Designing a minibinder against a DUF424 family protein

The target was a DUF424 family protein from Thermofilum sp.

Target sequence: MPVARSMQREGAMCYVKVHKVGNDTVVALCDAELLGQEILIGDRLKIRISREFYSGELIPLSSLWEYVEKATVINAFGNAVVEELARRIAAVRHAAVNLGGVLHVQLLLR

Starting binder: MLSESLSLSIYFASQLKKILREYEEKKISGEELKRKLRELAKEVRKRIGEVESFFLGFFFERILIGD

Modelled complex:
């Protein structure tokens, strides 16, 4: 799969959904492959990566910065989106939580 | 220096990690988990306004297991 191999290196995709909540703009980001999946934390706690919260537009990973620029709150689920955020926001490395092997971060930008 | 909002994000992450660890180690019940997450959400709301769903909506839909 030559095209798939190339996209994995440079064309990783994520979902972005914008929620307007009061005076806040919450930007929900999710690795494309995680949408709707369940993650087991420990042996009893299951979480679902909710379509209602994360299912928005499918975009290239690098494009998330256009949304972050306008956000007051980021809610990101997935190793790819969290690692991309960490490239420019050092606090991500301290604020990220590992949930069943998947990184999740919530950032208050304003 | 980190902004106050980013420092707060780190603080909330540490509190969330602690609460989840207590639940995973069976030190608190599912009802206690809900209570502690609601209290954390109130602290977030006090500091950043009406973003209660920032913590509770996501976790209430997905953290309640066994019910």
């Amino acid at each position: 799969m030559p095209v798939a191999r190339s996209m994995q290196r440079e064309g990783a995709m994520c979902y972005v959904k914008v929620h307007k909540v009061g005076n806040d703009t919450v930007v929900a980001l999710c690795d494309a492959e995680l949408l709707g999946q369940e993650i087991l934390i420990g042996d009893r706690l299951k979480i679902r990566i909710s379509r209602e919260f994360y299912s928005g537009e499918l975009i290239p990973l690098s494009s998330l910065w256009e949304y972050v620029e306008k956000a007051t709150v980021i809610n990101a689920f997935g190793n790819a989106v969290v690692e991309e955020l960490a490239r420019r926001i050092a606090a991500v490395r301290h604020a990220a939580v590992n949930l069943g092997g998947v990184l999740h971060v919530q950032l208050l930008l304003r | 220096m980190l902004s106050e909002s980013l420092s707060l994000s780190i603080y909330f992450a540490s509190q969330l990690k602690k609460i989840l660890r207590e639940y995973e180690e069976k030190k608190i019940s599912g009802e206690e988990l809900k209570r502690k997450l609601r209290e954390l959400a109130k602290e977030v709301r006090k500091r950043i306004g009406e973003v209660e769903s920032f913590f509770l909506g996501f976790f209430f839909e997905r953290i309640l297991i066994g019910d």

Every structure described here, and every gain, loss or lack of effect, is a computational estimate rather than a measurement.

1. The first change was S9L, in the binder's first helix. S9 packed against target L107 and hydrogen-bonded to the backbone of target L108. Leucine was expected to hurt badly, and the starting design remained the template. The variant could not be placed on the target with confidence. Leucine is bulkier and has no hydroxyl, so it probably could neither fit the site nor replace the bond.

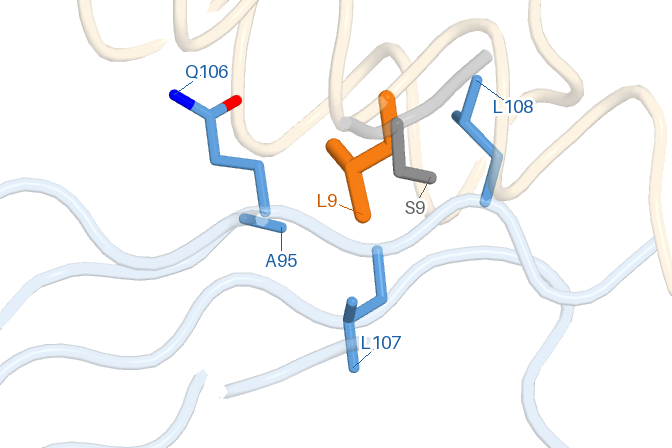
S9L laid onto the earlier pose near target A95, Q106, L107 and L108, with the old side chain gray, the new one orange and target residues blue. Dashes in these pictures mark polar contacts in a single prediction; some don't hold up in repeat predictions, and the text doesn't count them.

2. R62A altered a binder loop, where arginine lay against target I47 and R48 despite sharing the latter's charge. This change was expected to hurt and was dropped. Alanine only grazed target L45, K46 and I47, although binder I63 and I65 gained backbone hydrogen bonds. The long side chain's packing may have been worth more than relief from charge repulsion.

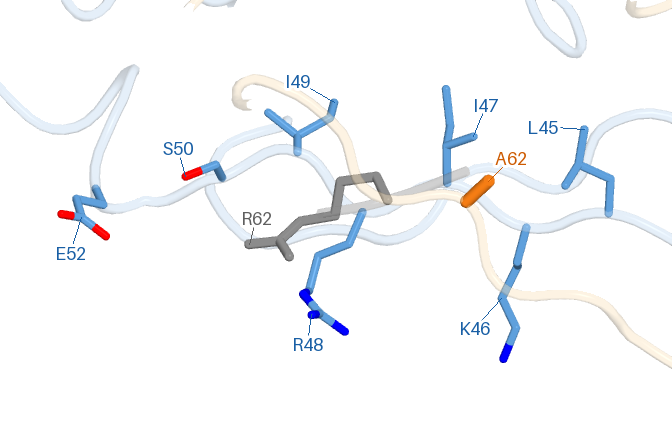
R62A beside target L45, K46, I47 and R48.

3. L2F came near the binder's N-terminus, where leucine made only faint contact with target A91. Phenylalanine was expected to help, and this design became the template. The ring packed on target A90, A91 and H94. A broad, flat side chain probably covered this helical surface better, since alanines leave room for a large neighbor.

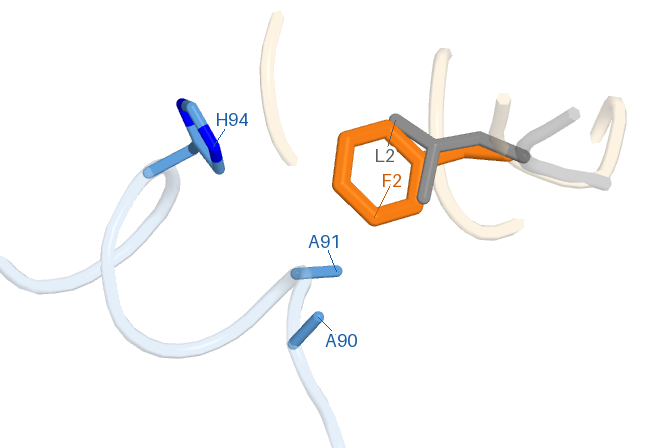
L2F with target A90, A91 and H94.

4. R62Q was tried on the L2F template, in which arginine packed only on target R48. It was expected to make little difference and was not kept. Glutamine had no consistent contact, while binder L64 and G66 gained backbone hydrogen bonds to target K46 and R44. These may have offset the lost packing.

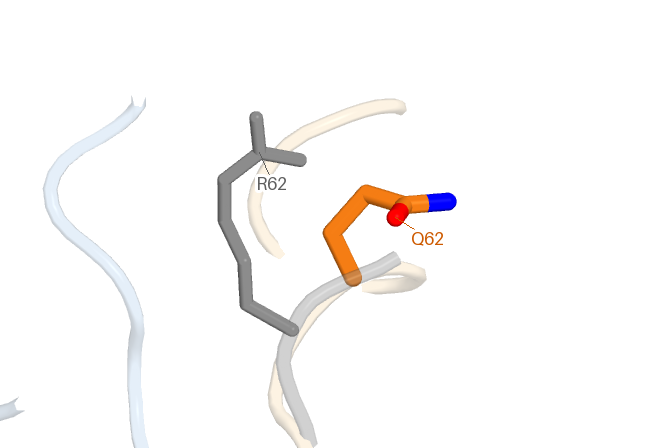
R62Q with the old binder laid onto the new pose and no target residue close enough to draw.

5. I65P changed the binder's short strand, at a residue with no lasting target contact in this template. The expected effect was neutral, so the template stayed as it was. Proline made no lasting contact either. It restricts the backbone and lacks an amide hydrogen, but apparently neither mattered much in this pose.

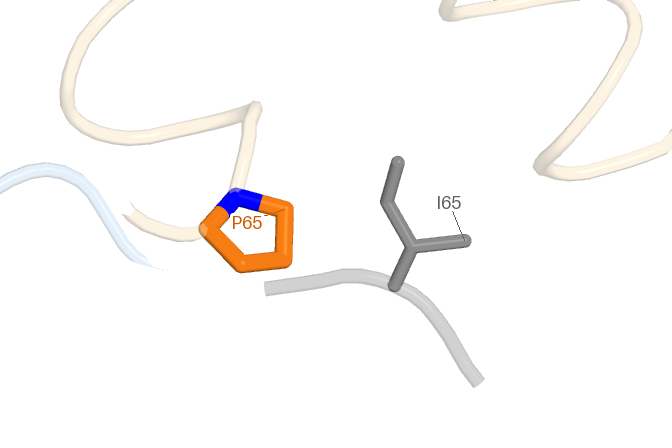
I65P with the old binder laid onto the new pose and no target residue near enough to show.

6. L6E put a charge into the first helix, where leucine packed on target A91. The change was expected to help greatly, and the template now carried both L2F and L6E. Glutamate still packed on A91, with no salt bridge. Binder S5 moved its hydrogen bond from the backbone of target L108 to that of R110. Binder F55 gained packing on target V73 and took over from binder F54 a backbone hydrogen bond to target N75. The benefit may have come from this resettling, as glutamate's own contact did not explain it.

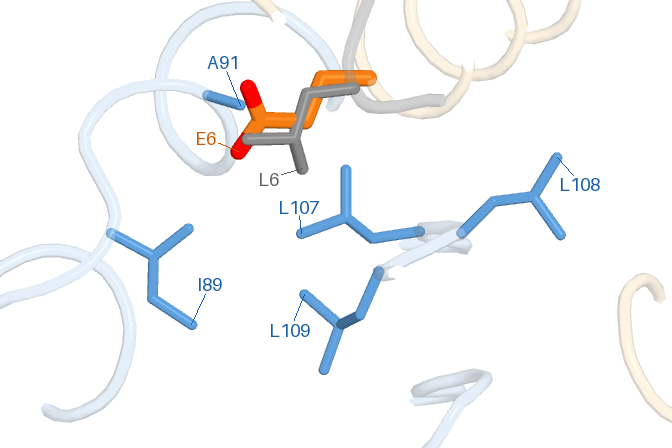
L6E among target I89, A91, L107, L108 and L109.

7. R62N shortened an arginine that now packed on target I47 and S50 and bonded to the backbone of target R48 through both its main chain and its side chain. Asparagine was expected to hurt and was set aside. Of these contacts, only the main-chain bond survived, and binder F55 lost its bond to target N75. Asparagine probably lacked the reach to do arginine's work.

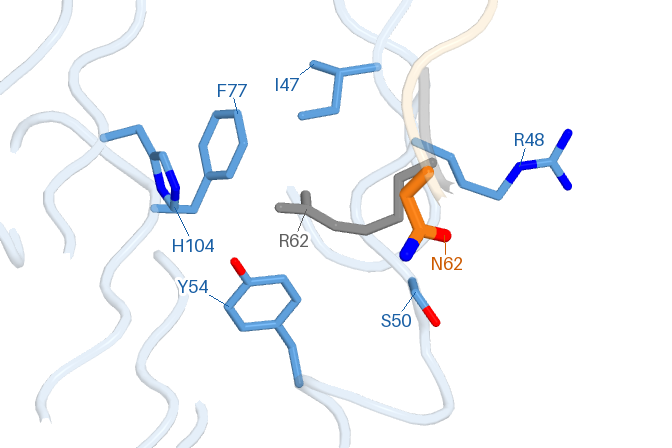
R62N near target I47, R48 and S50.

8. E52K reversed a charge in the binder's third helix, where glutamate had no stable target contact. The reversal was expected to hurt, and the template was retained. Lysine formed a salt bridge with target D24, packed on target V73 and L108, and bonded to the backbone of target R110. However, the pose shifted and binder S5 lost its own bond to R110. The new contacts may have drawn the binder out of a better arrangement.

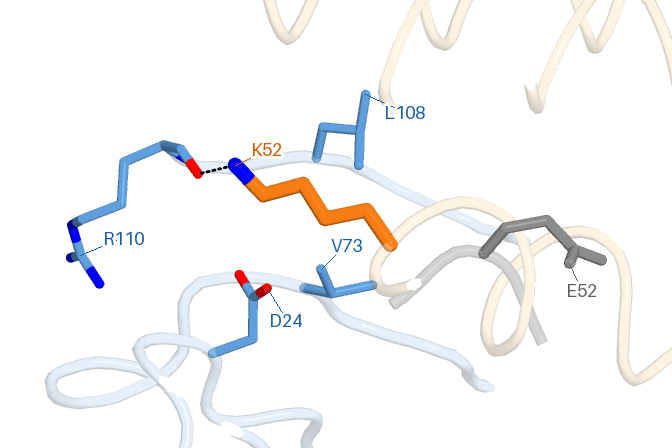
E52K with target D24, V73, L108 and R110.

9. L56M, also in the third helix, replaced a leucine that just brushed target N75 and Q106. Methionine was expected to hurt severely and was discarded. It packed on Q106 and made a backbone hydrogen bond to it, but binder R62 lost its packing on target I47 and its side-chain bond to target R48. The local gain may have unsettled the following loop, though the size of the penalty was not obvious from the contacts.

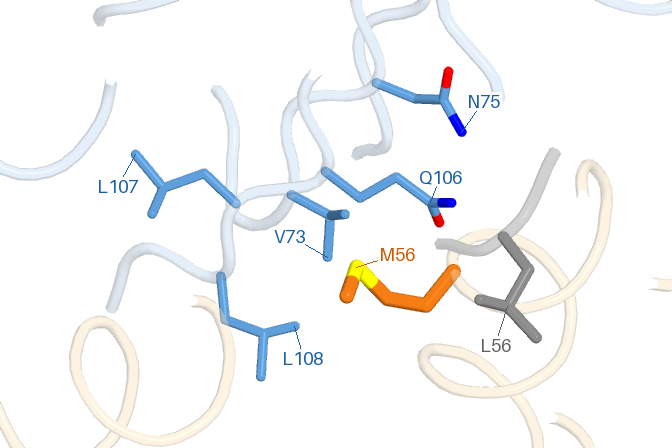
L56M beside target V73, N75 and Q106.

10. E24L removed a first-helix glutamate that sat near the like-charged target D43. This was expected to hurt, so glutamate stayed. Leucine packed on target I41 and L45, but binder V51 lost contact with target V21, and binder R62 gave up its contact with target I47 and its side-chain bond to target R48. Those distant losses seemed to outweigh a chemically sensible local trade.

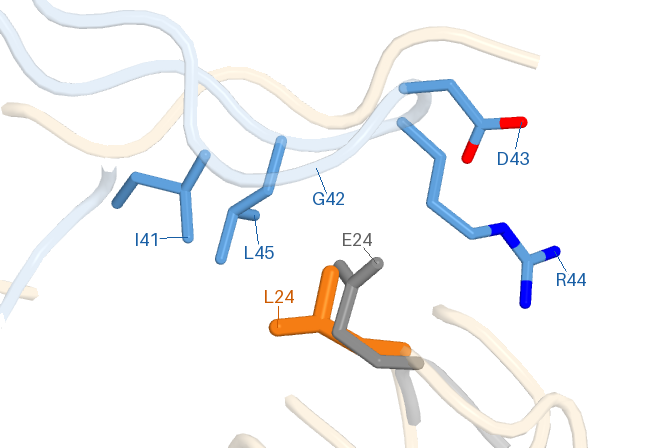
E24L near target I41, D43 and L45.

11. S5L replaced a first-helix serine that packed on target L108 and R110 and hydrogen-bonded to the R110 backbone. The change was expected to hurt considerably and was not adopted. Leucine kept the packing but could not make the bond, and binder F55 lost its bond to target N75. As at position 9, a small hydroxyl side chain appeared to suit the target's exposed backbone better than added hydrophobic bulk.

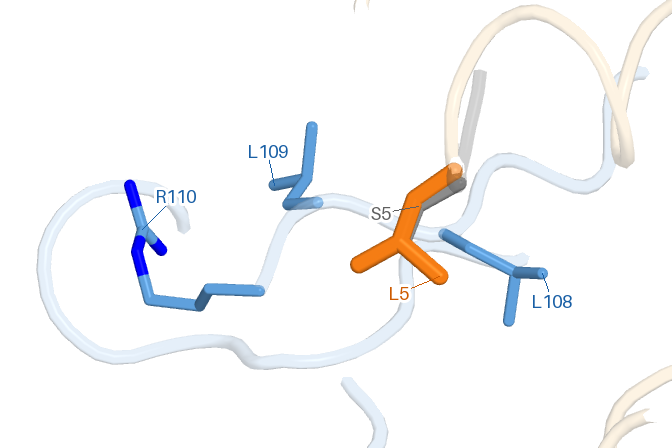
S5L against target L108, L109 and R110.

12. A13S added a hydroxyl to a first-helix alanine that rested on target A95. Serine was expected to hurt, and alanine was kept. The new residue still packed on A95 and also bonded to its backbone, while the bond to target N75 passed from binder F55 back to F54. Serine's weaker helix preference, or the cost of stripping water from its hydroxyl, may have exceeded the new bond's value.

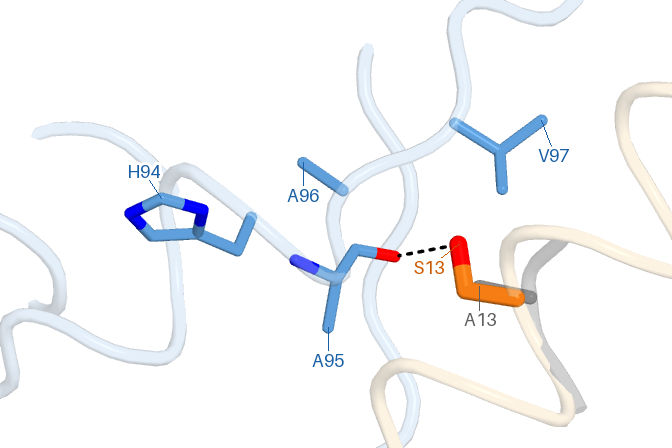
A13S with target H94, A95, A96 and V97.

13. L64E changed a strand residue whose backbone paired with that of target K46. It too was expected to hurt and was left behind. Glutamate lost the pairing and barely reached target R48, and binder R62 lost its side-chain bond to R48. Although basic target residues lay nearby, no salt bridge formed. Leucine probably held the strand in place better.

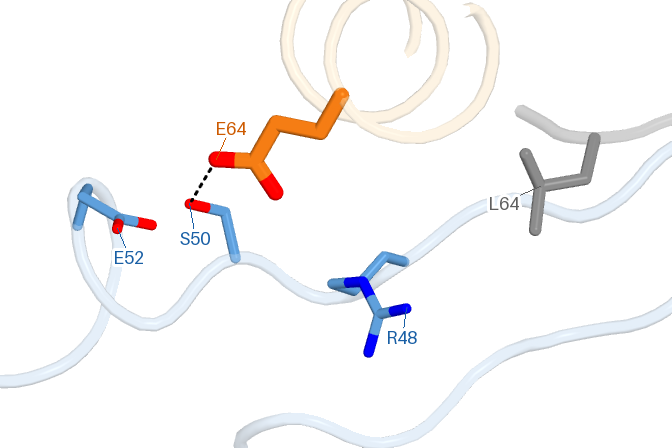
L64E near target R48, S50 and E52, with the old binder laid onto the new pose.

14. E52R returned to the third-helix glutamate that lacked a steady partner. Arginine was expected to hurt, leaving the template unchanged. Like lysine, it formed a salt bridge with target D24 and bonded to the backbone of target R110. Again the pose moved, binder S5 lost its bond to R110, and binder Y23 left target R44. The repetition suggested that a long, positive side chain here competed with the existing binding arrangement.

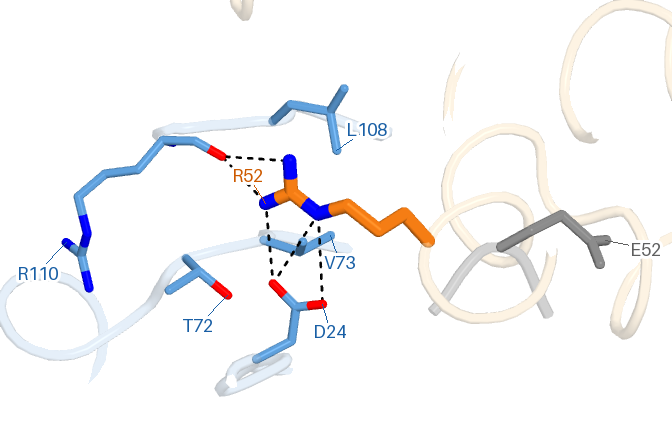
E52R among target D24, V73, L108 and R110.

15. E50Q neutralized a third-helix glutamate that lightly touched target V21. Small as it was, the change was expected to hurt greatly and was rejected. Glutamine packed on V21, but binder S5 lost its bond to target R110, and binder F55 lost both its bond to target N75 and its packing on target L107. These losses might account for the result, but why removing the charge caused them was unclear.

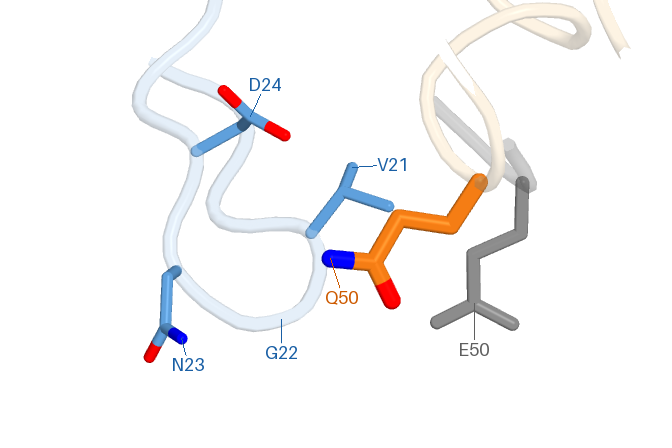
E50Q beside target V21, G22, N23 and D24.

16. K26R exchanged one basic residue for another in the loop after the first helix, where lysine packed on target R44. Arginine was expected to hurt badly, so lysine remained. It also packed on R44, but brought the two positive charges close together. Binder S5 and K17 lost their bonds to the backbones of target R110 and A96. Repulsion may have disturbed the seating of the whole first helix.

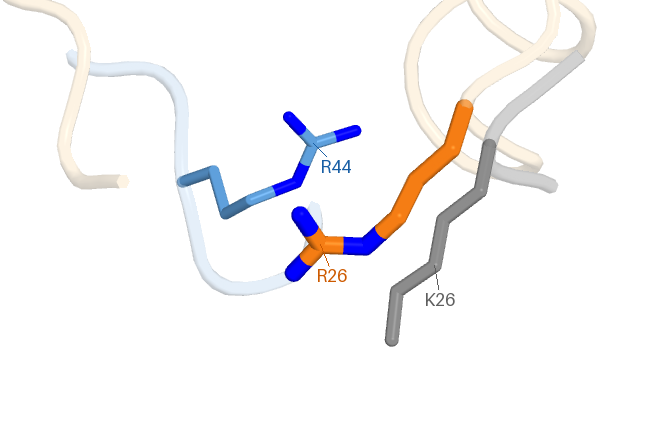
K26R next to target R44.

17. G57M added a side chain in the loop after the third helix, where glycine skimmed target F53 and N75. Methionine was expected to hurt and was not carried forward. It found no steady partner, while binder F55 lost contact with target L107 and binder R62 lost contact with target I47 and its side-chain bond to target R48. Glycine allows backbone angles that other residues resist, and the loop may have depended on that freedom.

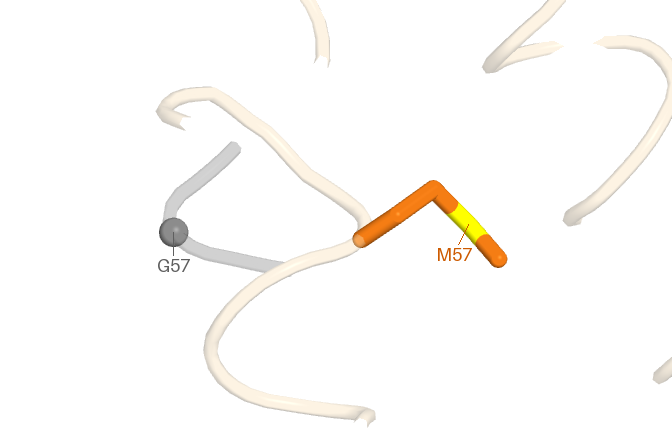
G57M with the old binder laid onto the new pose and no target residue within drawing range.

18. R62Q was tried again, now on the L2F and L6E template, where arginine packed on target I47 and S50 and bonded twice to target R48. This time it was expected to hurt severely, and arginine was retained. Glutamine packed on R48 and kept the main-chain bond, but lost the other contacts. The contrast with round 4 probably arose because arginine had more to lose in this pose. A change's effect can depend on its template.

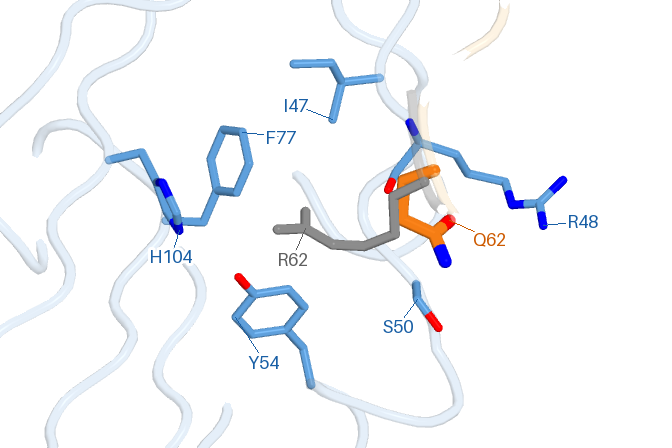
R62Q with target I47, R48 and S50.

19. S9E placed a charge at the serine that packed on target L107 and bonded to the backbone of target L108. Glutamate was expected to hurt greatly and was dropped. As with leucine, no reliable pose emerged. Since both a hydrophobic and a charged replacement fared so poorly, this site probably called for serine's small size, its hydrogen-bond donor, or both.

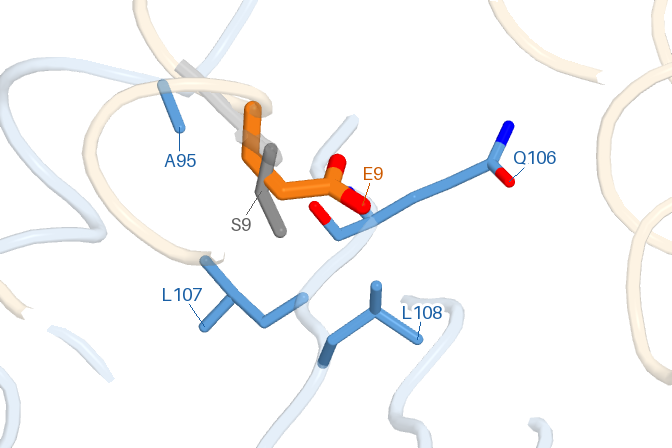
S9E near target A95, Q106, L107 and L108.

The best design overall came from round 6 and carried L2F and L6E. It was predicted to be far better than the start, with a confidently modelled interface.

Final binder: MFSESESLSIYFASQLKKILREYEEKKISGEELKRKLRELAKEVRKRIGEVESFFLGFFFERILIGD

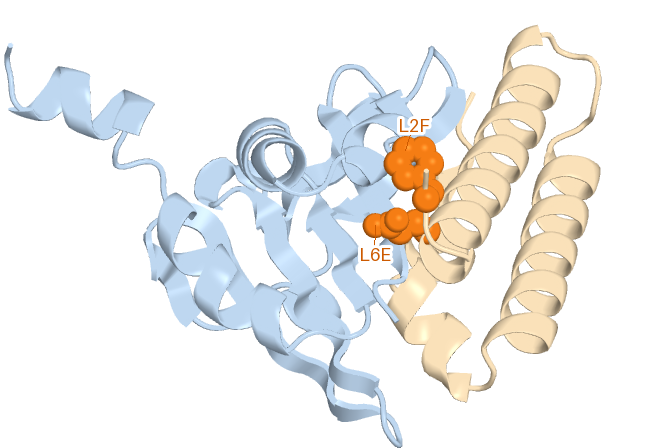
The final complex, with the target pale blue, the binder pale orange and the side chains that differ from the start as orange spheres.

Against this target, the predictions favored a first helix with an aromatic ring at binder position 2, covering target A90, A91 and H94, and glutamate rather than leucine at 6. They favored serines at 5 and 9, bonded to the backbones of target R110 and L108, and alanine at 13 against target A95.

In the model, binder F54 packed on target H19, V21, V26 and F53, and binder F55 on target V73 and Q106 to L108, though neither phenylalanine was varied. Further along, the predictions favored glycine at binder position 57, a long arginine at 62 reaching target I47, R48 and S50, and leucine at 64, where the strand paired with target K46.

The predictions disfavored larger residues at binder positions 5 and 9, positive charge at 52, and arginine at 26 beside target R44. They also preferred keeping binder E24, E50 and L56, even though replacements touched the target more. A new contact was seldom expected to help if it came at the cost of established ones elsewhere.